# Antibody Fv variants against an alphaproteobacterial helix-turn-helix protein

Target, a helix-turn-helix protein from Alphaproteobacteria: MRNMPPERRARLDAMTDDEIERRALEDPDAQPMTDEELARAVAGRSVRLSRQRDGLSQPEFAARYALPLDTVVALEAGSLLPDPALEAYLGAIERDPQSVLRSLAESVR

Starting Fv, numbered sequentially along each chain: VH: QVQLVQSGAEVKKPGASVKVSCKASGYNILYYPTHWVRQAPGQGLEWMGYIYLYRDLIEYNQKFKDRVTMTRDTSTSTVYMELSSLRSEDTAVYYCARERLLDYTLKYWGQGTLVTVSS VL: DVVMTQSPLSLPVTLGQPASISCRSSQSLLDELGYNYLHWFQQRPGQSPRRLIYKDSNLDSGVPDRFSGSGSGTDFTLKISRVEAEDVGVYYCSQNYHFPWTFGGGTKVEIK

In silico complex, binder last:
Amino acid sequence: MRNMPPERRARLDAMTDDEIERRALEDPDAQPMTDEELARAVAGRSVRLSRQRDGLSQPEFAARYALPLDTVVALEAGSLLPDPALEAYLGAIERDPQSVLRSLAESVR
Amino acid sequence: QVQLVQSGAEVKKPGASVKVSCKASGYNILYYPTHWVRQAPGQGLEWMGYIYLYRDLIEYNQKFKDRVTMTRDTSTSTVYMELSSLRSEDTAVYYCARERLLDYTLKYWGQGTLVTVSS
Amino acid sequence: DVVMTQSPLSLPVTLGQPASISCRSSQSLLDELGYNYLHWFQQRPGQSPRRLIYKDSNLDSGVPDRFSGSGSGTDFTLKISRVEAEDVGVYYCSQNYHFPWTFGGGTKVEIK
């Protein structure tokens, strides 16, 4: 067994059955999501599902939809909270990618 | 506690349809895709598709797209997979599974539903 | 579709000895942050698959540390440092970076 910081070990030794159960429930997958956690999860999943539908890598998806690569990567990792405009754009890509692509092509002079 | 409970085993004749249910508890099925994976006897795992209620997205593996339908009943926290035009090679255990947050891998699995297709 | 090729298909092993399972992907599973979207599942007879390792090398909670994963882009390895009787079963690699999601053919671990 690895050595544990003394303060963490003392905390574990003092935990009640209710506290042990509560800590097990702190697993992010087993907890209710906050509004921000939900927004990040929805955005990341939107990128992932849209990218996978077309068989694209993250760089290919970023290039196709005129998004910064760092933004695509951060979204898919769940570390970026999208602003409302980005959220709307991701939704548009998800619902009607052909319309988005047509609009992007028309904007090129 | 995240838990997925599936309906019981089914015996079907070729050409019939089967509808397998997957009841979720411990989380809101709206926000997590529910996937379906099957396993023929003595064979490996085969991904069939997912249903994602929050975005009204359903994606099917192209192999099944003409025969599989995924639906839900949010009032009972239940997702359904229906496979039509059954053949003997559709004999398999059918699993529902939920993704883990942010890594998207299938951490939570139902107990499986054996569907036997025989004449 | 991304093809996941496992070897060996059958792995008889002596209790207490190491075991090693290989998985090769027909396409890279590496994202721009350096994460491999390659996962390992264990399935005991008559049971549902159980996640062992996610994103190449991360042990799921409750998985013994005698299990480890490693790899790069297309070549991945699951190791069991000392096989125990409870480790009998079929091991699958899986990718979820490319659509459709695919699994390897499985490696059956048996005690000989």

All structures and binding outcomes here are computed predictions, not measurements.

## Heavy-chain p.Leu57Ala + light-chain p.Phe99Val

In the starting design, the initial template, heavy-chain Leu57 (CDR-H2) rests against target Leu49, and light-chain Phe99 (CDR-L3) against target Gln52. Our calculations indicate that shortening both disfavors complex formation, so the template stays. The variant cannot be placed reliably on the target. Lost hydrophobic surface is a plausible cause, but either edit could be responsible.

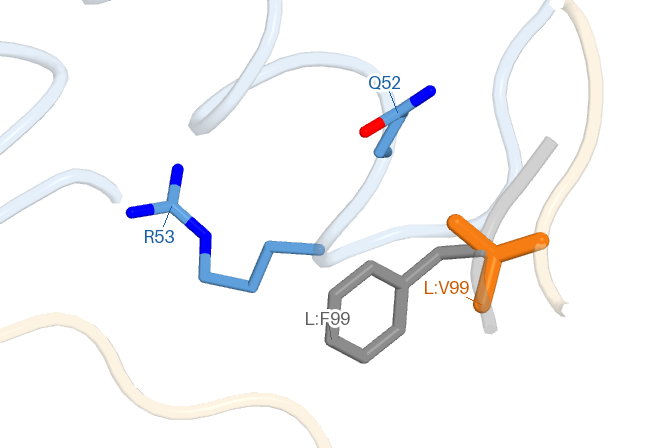
Light-chain p.Phe99Val beside target Gln52 and Arg53, with the old side chain gray, the new one orange and target residues blue. The close-ups each come from a single predicted structure, whose polar contacts are dashed; the description keeps to bonds found in a majority of the models.

## Heavy-chain p.Arg55Val

Heavy-chain Arg55 (CDR-H2) forms a salt bridge with target Glu94. Were the binder to take on valine here, predicted binding would hardly change, and the template is kept. Valine only grazes target Val42. The pose shifts, and heavy-chain Lys107 replaces heavy-chain Arg98 in pairing with target Asp29. The bridge to Glu94 appears dispensable in this setting.

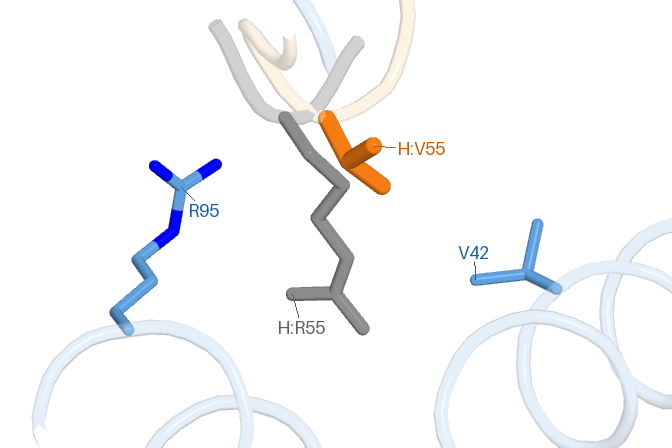
Heavy-chain p.Arg55Val with target Val42 and Arg95, the old binder laid onto the new pose.

## Light-chain p.Tyr97Gln

Light-chain Tyr97 (CDR-L3) lies against target Arg51 and Gln58, and its backbone hydrogen-bonds to target Gln52. The thing to know about glutamine here is that it leaves the modelled interaction about as strong, so it is not adopted. In a shifted pose, it retains the backbone bond and hydrogen-bonds to target Arg48, which may offset the lost ring.

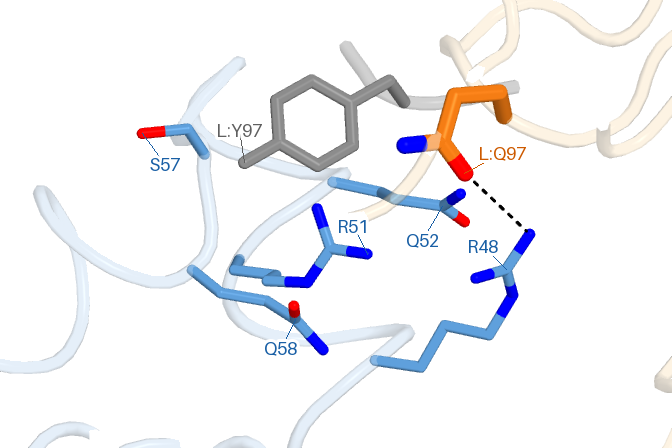
Light-chain p.Tyr97Gln with target Arg48, Arg51, Gln52, Ser57 and Gln58.

## Heavy-chain p.Tyr52Trp + light-chain p.Leu33Ile

Heavy-chain Tyr52 (CDR-H2) contacts target Arg45 and Leu49, while light-chain Leu33 (CDR-L1) meets target Val73. The predicted effect of the pair is favorable for binding, and this variant becomes the template.

Tryptophan covers target Val42 and Arg45, and isoleucine stays on Val73. The pose moves, bringing heavy-chain Tyr104 into a hydrogen bond with the backbone of target Gly44. The broader indole may suit this helical surface, although neither edit is tested alone.

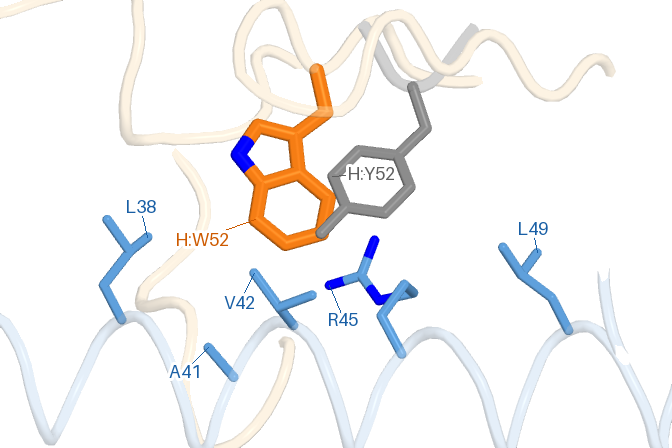
Heavy-chain p.Tyr52Trp with target Leu38, Ala41, Val42, Arg45 and Leu49.

## Heavy-chain p.Glu99Gly + light-chain p.Tyr37Phe

Heavy-chain Glu99 (CDR-H3) forms a salt bridge with target Arg45, and light-chain Tyr37 (CDR-L1) brushes target Arg48 and Glu76. In silico, the variant's affinity declines relative to the template, which stands. Glycine makes no lasting contact, while phenylalanine settles against Arg48. Removing a counter-charge for Arg45 is a likely cost, but the lost tyrosine hydroxyl may also matter.

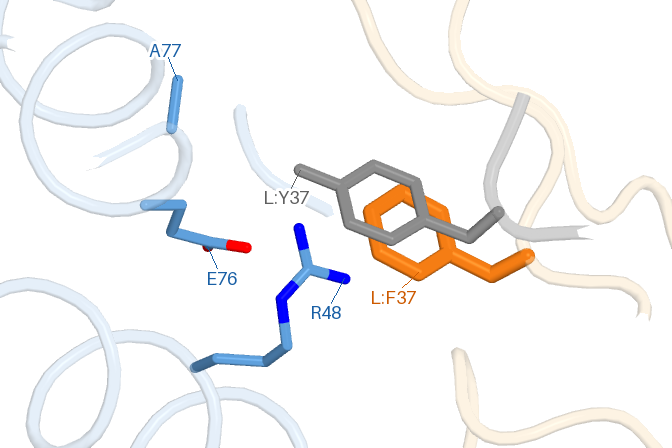
Light-chain p.Tyr37Phe with target Arg48, Glu76 and Ala77.

## Heavy-chain p.Tyr50Arg

Heavy-chain Tyr50 (CDR-H2) leans on target Arg45. Arginine here is expected to weaken binding greatly and is discarded. No dependable pose emerges. A long cationic side chain beside Arg45 probably causes electrostatic repulsion.

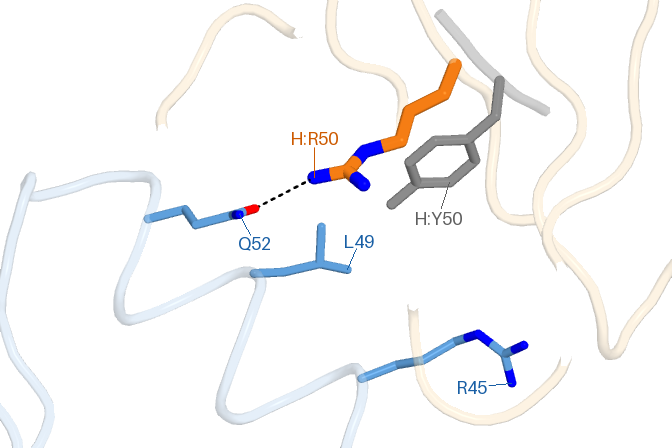
Heavy-chain p.Tyr50Arg with target Arg45, Leu49 and Gln52.

## Heavy-chain p.Arg100Val + light-chain p.Glu32Met

Heavy-chain Arg100 (CDR-H3) pairs with target Asp29. Light-chain Glu32 (CDR-L1) contacts target Pro59 and Leu69, with a backbone hydrogen bond to target Gln58. Our calculations indicate that the edits together are about neutral toward complex formation, and the template is unchanged.

Valine still touches Asp29, while methionine keeps the backbone bond and lies on target Pro59 and Val73. Heavy-chain Lys107 also pairs with Asp29 in the template, perhaps making the arginine's charge redundant.

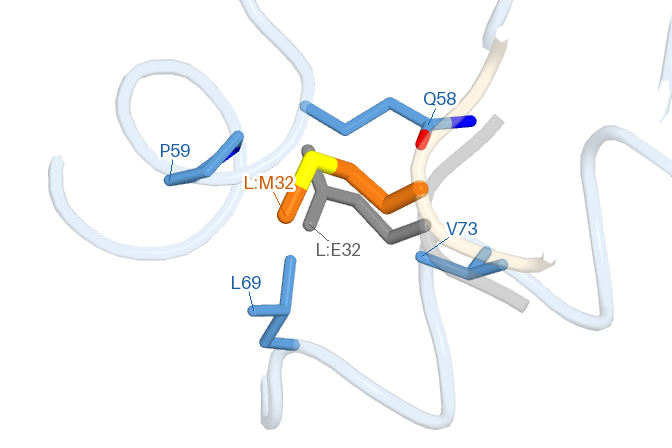
Light-chain p.Glu32Met with target Gln58, Pro59, Leu69 and Val73.

## Light-chain p.Glu32Phe

This edit again replaces the light-chain glutamate beside target Gln58, Pro59 and Leu69. Were the binder to carry phenylalanine, predicted binding would stay about level, so the template remains. The ring contacts target Leu69 and Val73, but the backbone bond to Gln58 disappears. Nonpolar contact may roughly repay that loss.

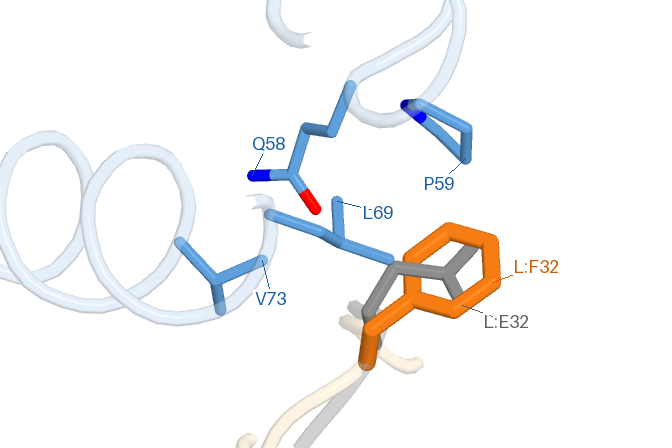
Light-chain p.Glu32Phe with target Gln58, Pro59, Leu69 and Val73.

## Heavy-chain p.Tyr50Ser + p.Tyr108Ser

Heavy-chain Tyr50 touches target Arg45. Heavy-chain Tyr108 (CDR-H3) lies on target Asp29 and hydrogen-bonds to target Asp27 and the Ala30 backbone. The notable point is that two serines leave the modelled interaction much as it is; they are not retained.

Heavy-chain Ser50 scarcely reaches Arg45 and Ser108 disengages, while heavy-chain Glu59 and light-chain Phe99 pick up target Arg53. Neither ring seems essential, which suggests that arginine's penalty at heavy-chain position 50 comes from what it introduces.

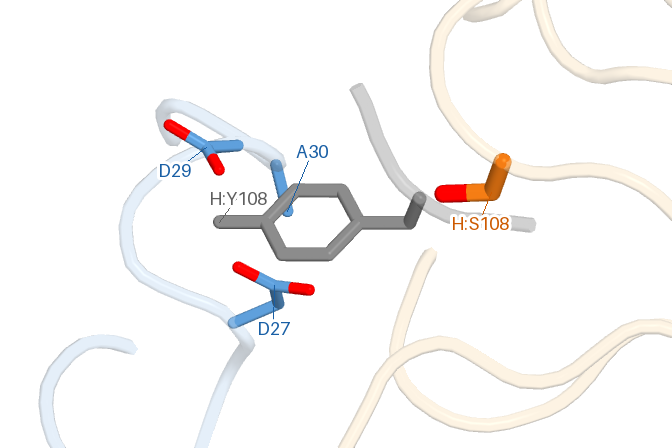
Heavy-chain p.Tyr108Ser with target Asp27, Asp29 and Ala30.

## Heavy-chain p.Leu101Ala + light-chain p.Asn96Ser

Heavy-chain Leu101 (CDR-H3) sits against target Met33 and Ala41, and the backbone of light-chain Asn96 (CDR-L3) hydrogen-bonds to target Arg48. The computed effect is strongly favorable for binding, and both edits enter the template.

The alanine backbone now hydrogen-bonds to target Arg45, and serine preserves the bond to Arg48. In the heavy chain, Trp52 reaches target Ala41, Tyr32 bonds to the target Met33 backbone, and Arg100 switches from target Asp29 to Glu37. Smaller side chains may let the loops seat more closely, though the credit cannot be divided.

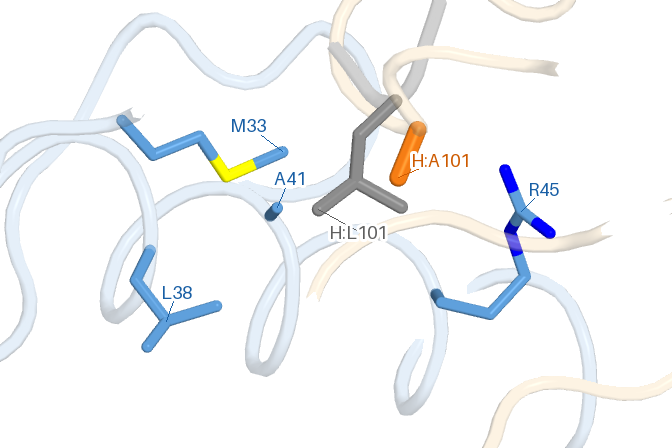
Heavy-chain p.Leu101Ala with target Met33, Leu38, Ala41 and Arg45.

## Heavy-chain p.Arg55Gln + light-chain p.Glu32Tyr

Heavy-chain Arg55 now touches target Val42 and pairs with target Glu94. Light-chain Glu32 contacts target Gln58, Pro59 and Val73. In silico, this variant's affinity falls far below the template's, and it is dropped.

Glutamine keeps Val42 without the salt bridge. Tyrosine adds target Leu69 but loses the backbone bond to Gln58. Comparable losses are tolerated separately in earlier templates, so the contacts do not readily explain the size of this decline.

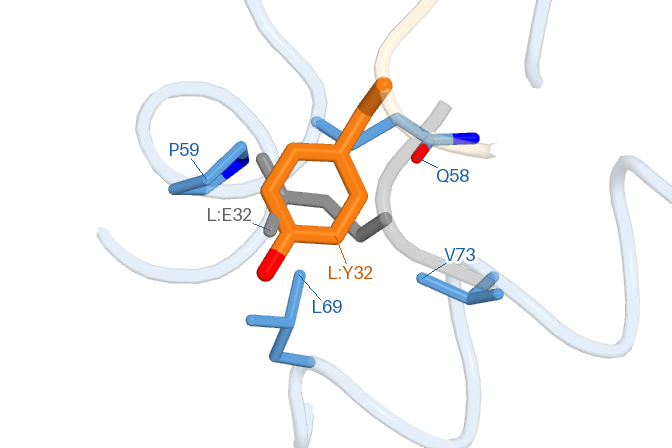
Light-chain p.Glu32Tyr with target Gln58, Pro59, Leu69 and Val73.

## Heavy-chain p.Leu102Pro + p.Tyr104Leu

In CDR-H3, heavy-chain Leu102 contacts target Glu37, Arg40, Ala41 and Gly78. Heavy-chain Tyr104 lies along target Arg45 and Arg48 and hydrogen-bonds to the target backbone at Gly44 and Glu76. The pair is expected to weaken binding sharply, leaving the template in place.

Proline retains only Ala41 and Gly78, and the new leucine touches both arginines without the hydrogen bonds. Lost polar anchoring, reduced packing and proline's backbone constraint could all contribute.

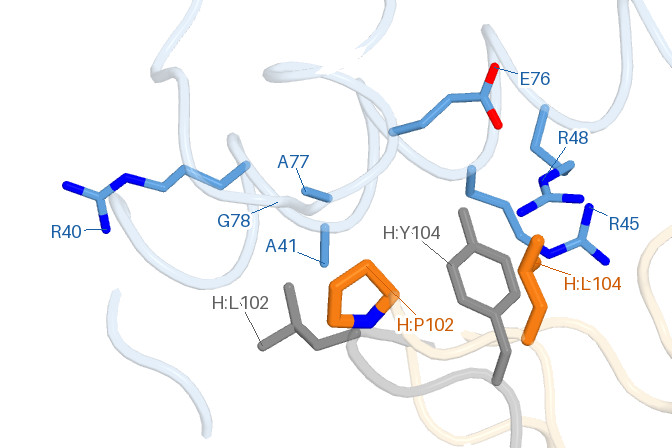
Heavy-chain p.Leu102Pro + p.Tyr104Leu with target Arg40, Ala41, Arg45, Arg48, Glu76, Ala77 and Gly78.

## Heavy-chain p.Leu102Lys

Here only heavy-chain Leu102 changes, at its site among target Glu37, Arg40, Ala41 and Gly78. Our calculations indicate that lysine disfavors complex formation, and leucine stays. The pose shifts, with lysine merely skimming target Arg45, Ala77 and Gly78. This site probably prefers leucine's nonpolar bulk to a positive charge near the target's arginines.

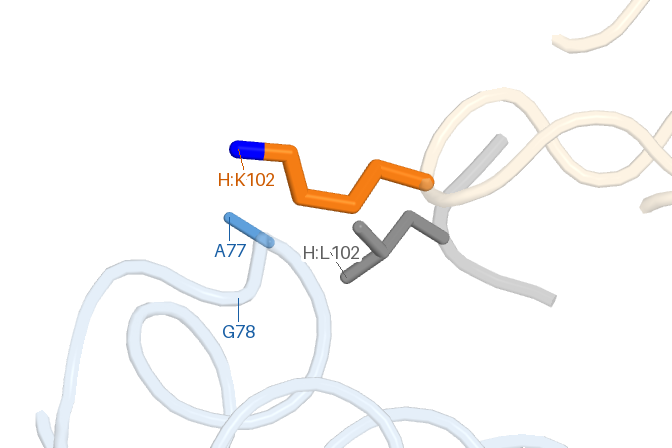
Heavy-chain p.Leu102Lys with target Ala77 and Gly78, the old binder laid onto the new pose.

## Light-chain p.Asp31Gln

Light-chain Asp31 (CDR-L1) touches target Val73. Were the binder to take on glutamine, the predicted result would be improved binding, and this variant becomes the template.

Glutamine rests on target Pro59 in an adjusted pose. Heavy-chain Leu57 gains target Arg45 and heavy-chain Tyr108 hydrogen-bonds to target Asp29, while heavy-chain Arg100 and Leu102 leave target Glu37. A longer, neutral side chain may suit this nonpolar patch better than a carboxylate.

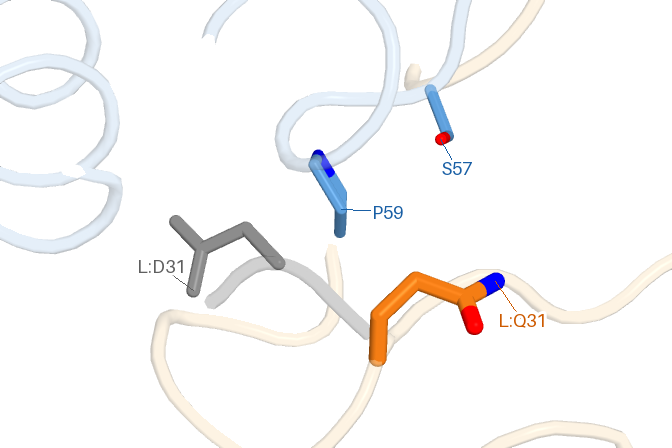
Light-chain p.Asp31Gln with target Ser57 and Pro59, the old binder laid onto the new pose.

## Light-chain p.Tyr97Ser

Light-chain Tyr97 now lies against target Arg51, Ser57 and Gln58, with hydrogen bonds involving Arg51, Gln52 and Gln58. The main point about serine is that it greatly weakens the modelled interaction, so tyrosine is retained.

Only the backbone bond to Gln52 survives at this position, and the pose moves. Because glutamine is tolerated in the starting design, serine may simply be too short, or the site may matter more in this template.

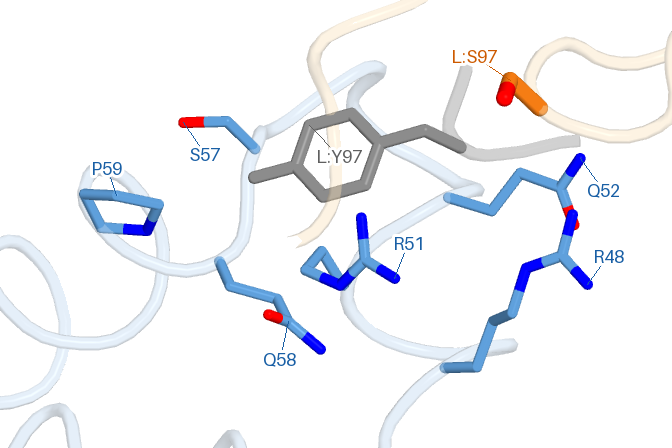
Light-chain p.Tyr97Ser with target Arg48, Arg51, Gln52, Ser57, Gln58 and Pro59.

## Heavy-chain p.Tyr54Thr + light-chain p.Tyr37Val

Heavy-chain Tyr54 (CDR-H2) covers target Leu38 and Val42, while light-chain Tyr37 lightly touches target Arg48, Gln58, Glu76 and Ala77. The predicted effect is strongly unfavorable for binding, and the template holds. Neither replacement maintains contact, and the pose shifts. Both side chains are probably too short to reach the target.

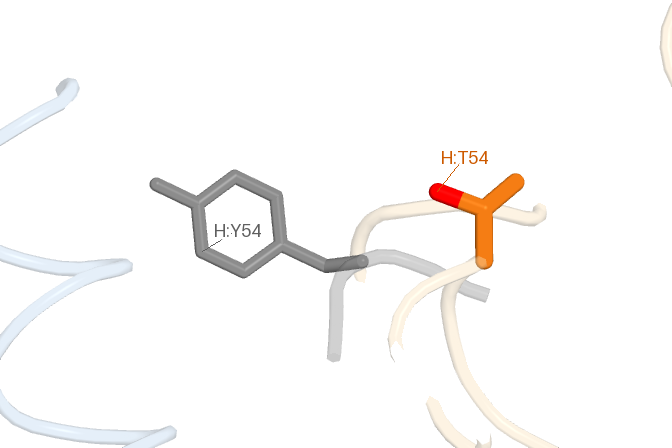
Heavy-chain p.Tyr54Thr, the old binder laid onto the new pose, with no target residue near enough to draw.

## Heavy-chain p.Tyr54Val + light-chain p.Tyr37Phe

The same tyrosines change, heavy-chain Tyr54 on target Leu38 and Val42 and light-chain Tyr37 near target Arg48. In silico, affinity declines relative to the template, and neither edit is kept. Valine holds Leu38 but not Val42, and phenylalanine grazes Arg48. This residual contact may explain why the loss is milder than with threonine and valine, though neither position is isolated.

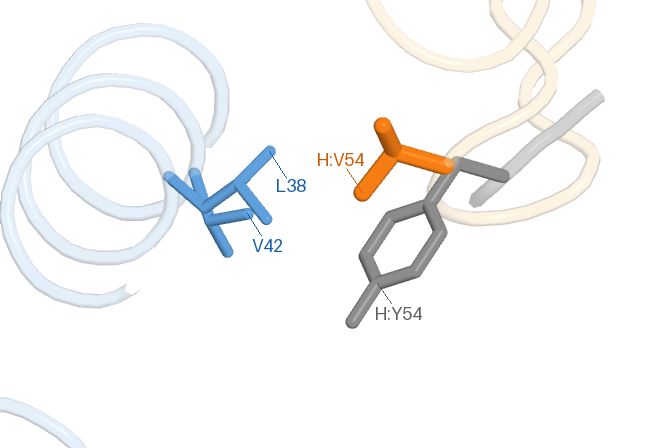
Heavy-chain p.Tyr54Val with target Leu38 and Val42.

## What the predictions favor

The best design combines heavy-chain p.Tyr52Trp + p.Leu101Ala with light-chain p.Asp31Gln + p.Leu33Ile + p.Asn96Ser. It has a confidently modelled interface and is predicted to bind far better than the starting Fv.

Final sequence: VH: QVQLVQSGAEVKKPGASVKVSCKASGYNILYYPTHWVRQAPGQGLEWMGYIWLYRDLIEYNQKFKDRVTMTRDTSTSTVYMELSSLRSEDTAVYYCARERALDYTLKYWGQGTLVTVSS VL: DVVMTQSPLSLPVTLGQPASISCRSSQSLLQEIGYNYLHWFQQRPGQSPRRLIYKDSNLDSGVPDRFSGSGSGTDFTLKISRVEAEDVGVYYCSQSYHFPWTFGGGTKVEIK

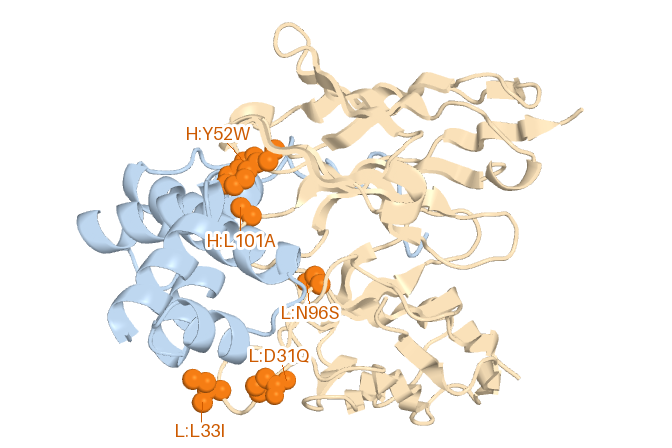
The whole final complex, with the target pale blue, the binder pale orange and side chains that differ from the start as orange spheres.

The predictions favor covering the target helix from Leu38 to Leu49 with aromatic heavy-chain Trp52 and Tyr54 and nonpolar Leu57 and Leu102. Around target Arg45 and Arg48, they favor acidic heavy-chain Glu99, hydrogen-bonding heavy-chain Tyr104, and small residues that bond through their backbones, heavy-chain Ala101 and light-chain Ser96. Near target Gln58, Pro59 and Val73, they favor neutral light-chain Gln31, nonpolar Ile33 and a sizeable side chain such as Tyr97. Many of these preferences rest on paired edits.

The predictions disfavor positive charge at heavy-chain positions 50 and 102, and serine at light-chain position 97. Paired edits also caution against shortening heavy-chain Tyr54 or Leu57, replacing light-chain Tyr37 or Phe99, and combining heavy-chain p.Arg55Gln with light-chain p.Glu32Tyr. Individual contacts with target Asp29 and Glu94 appear more replaceable, at least in the earlier templates.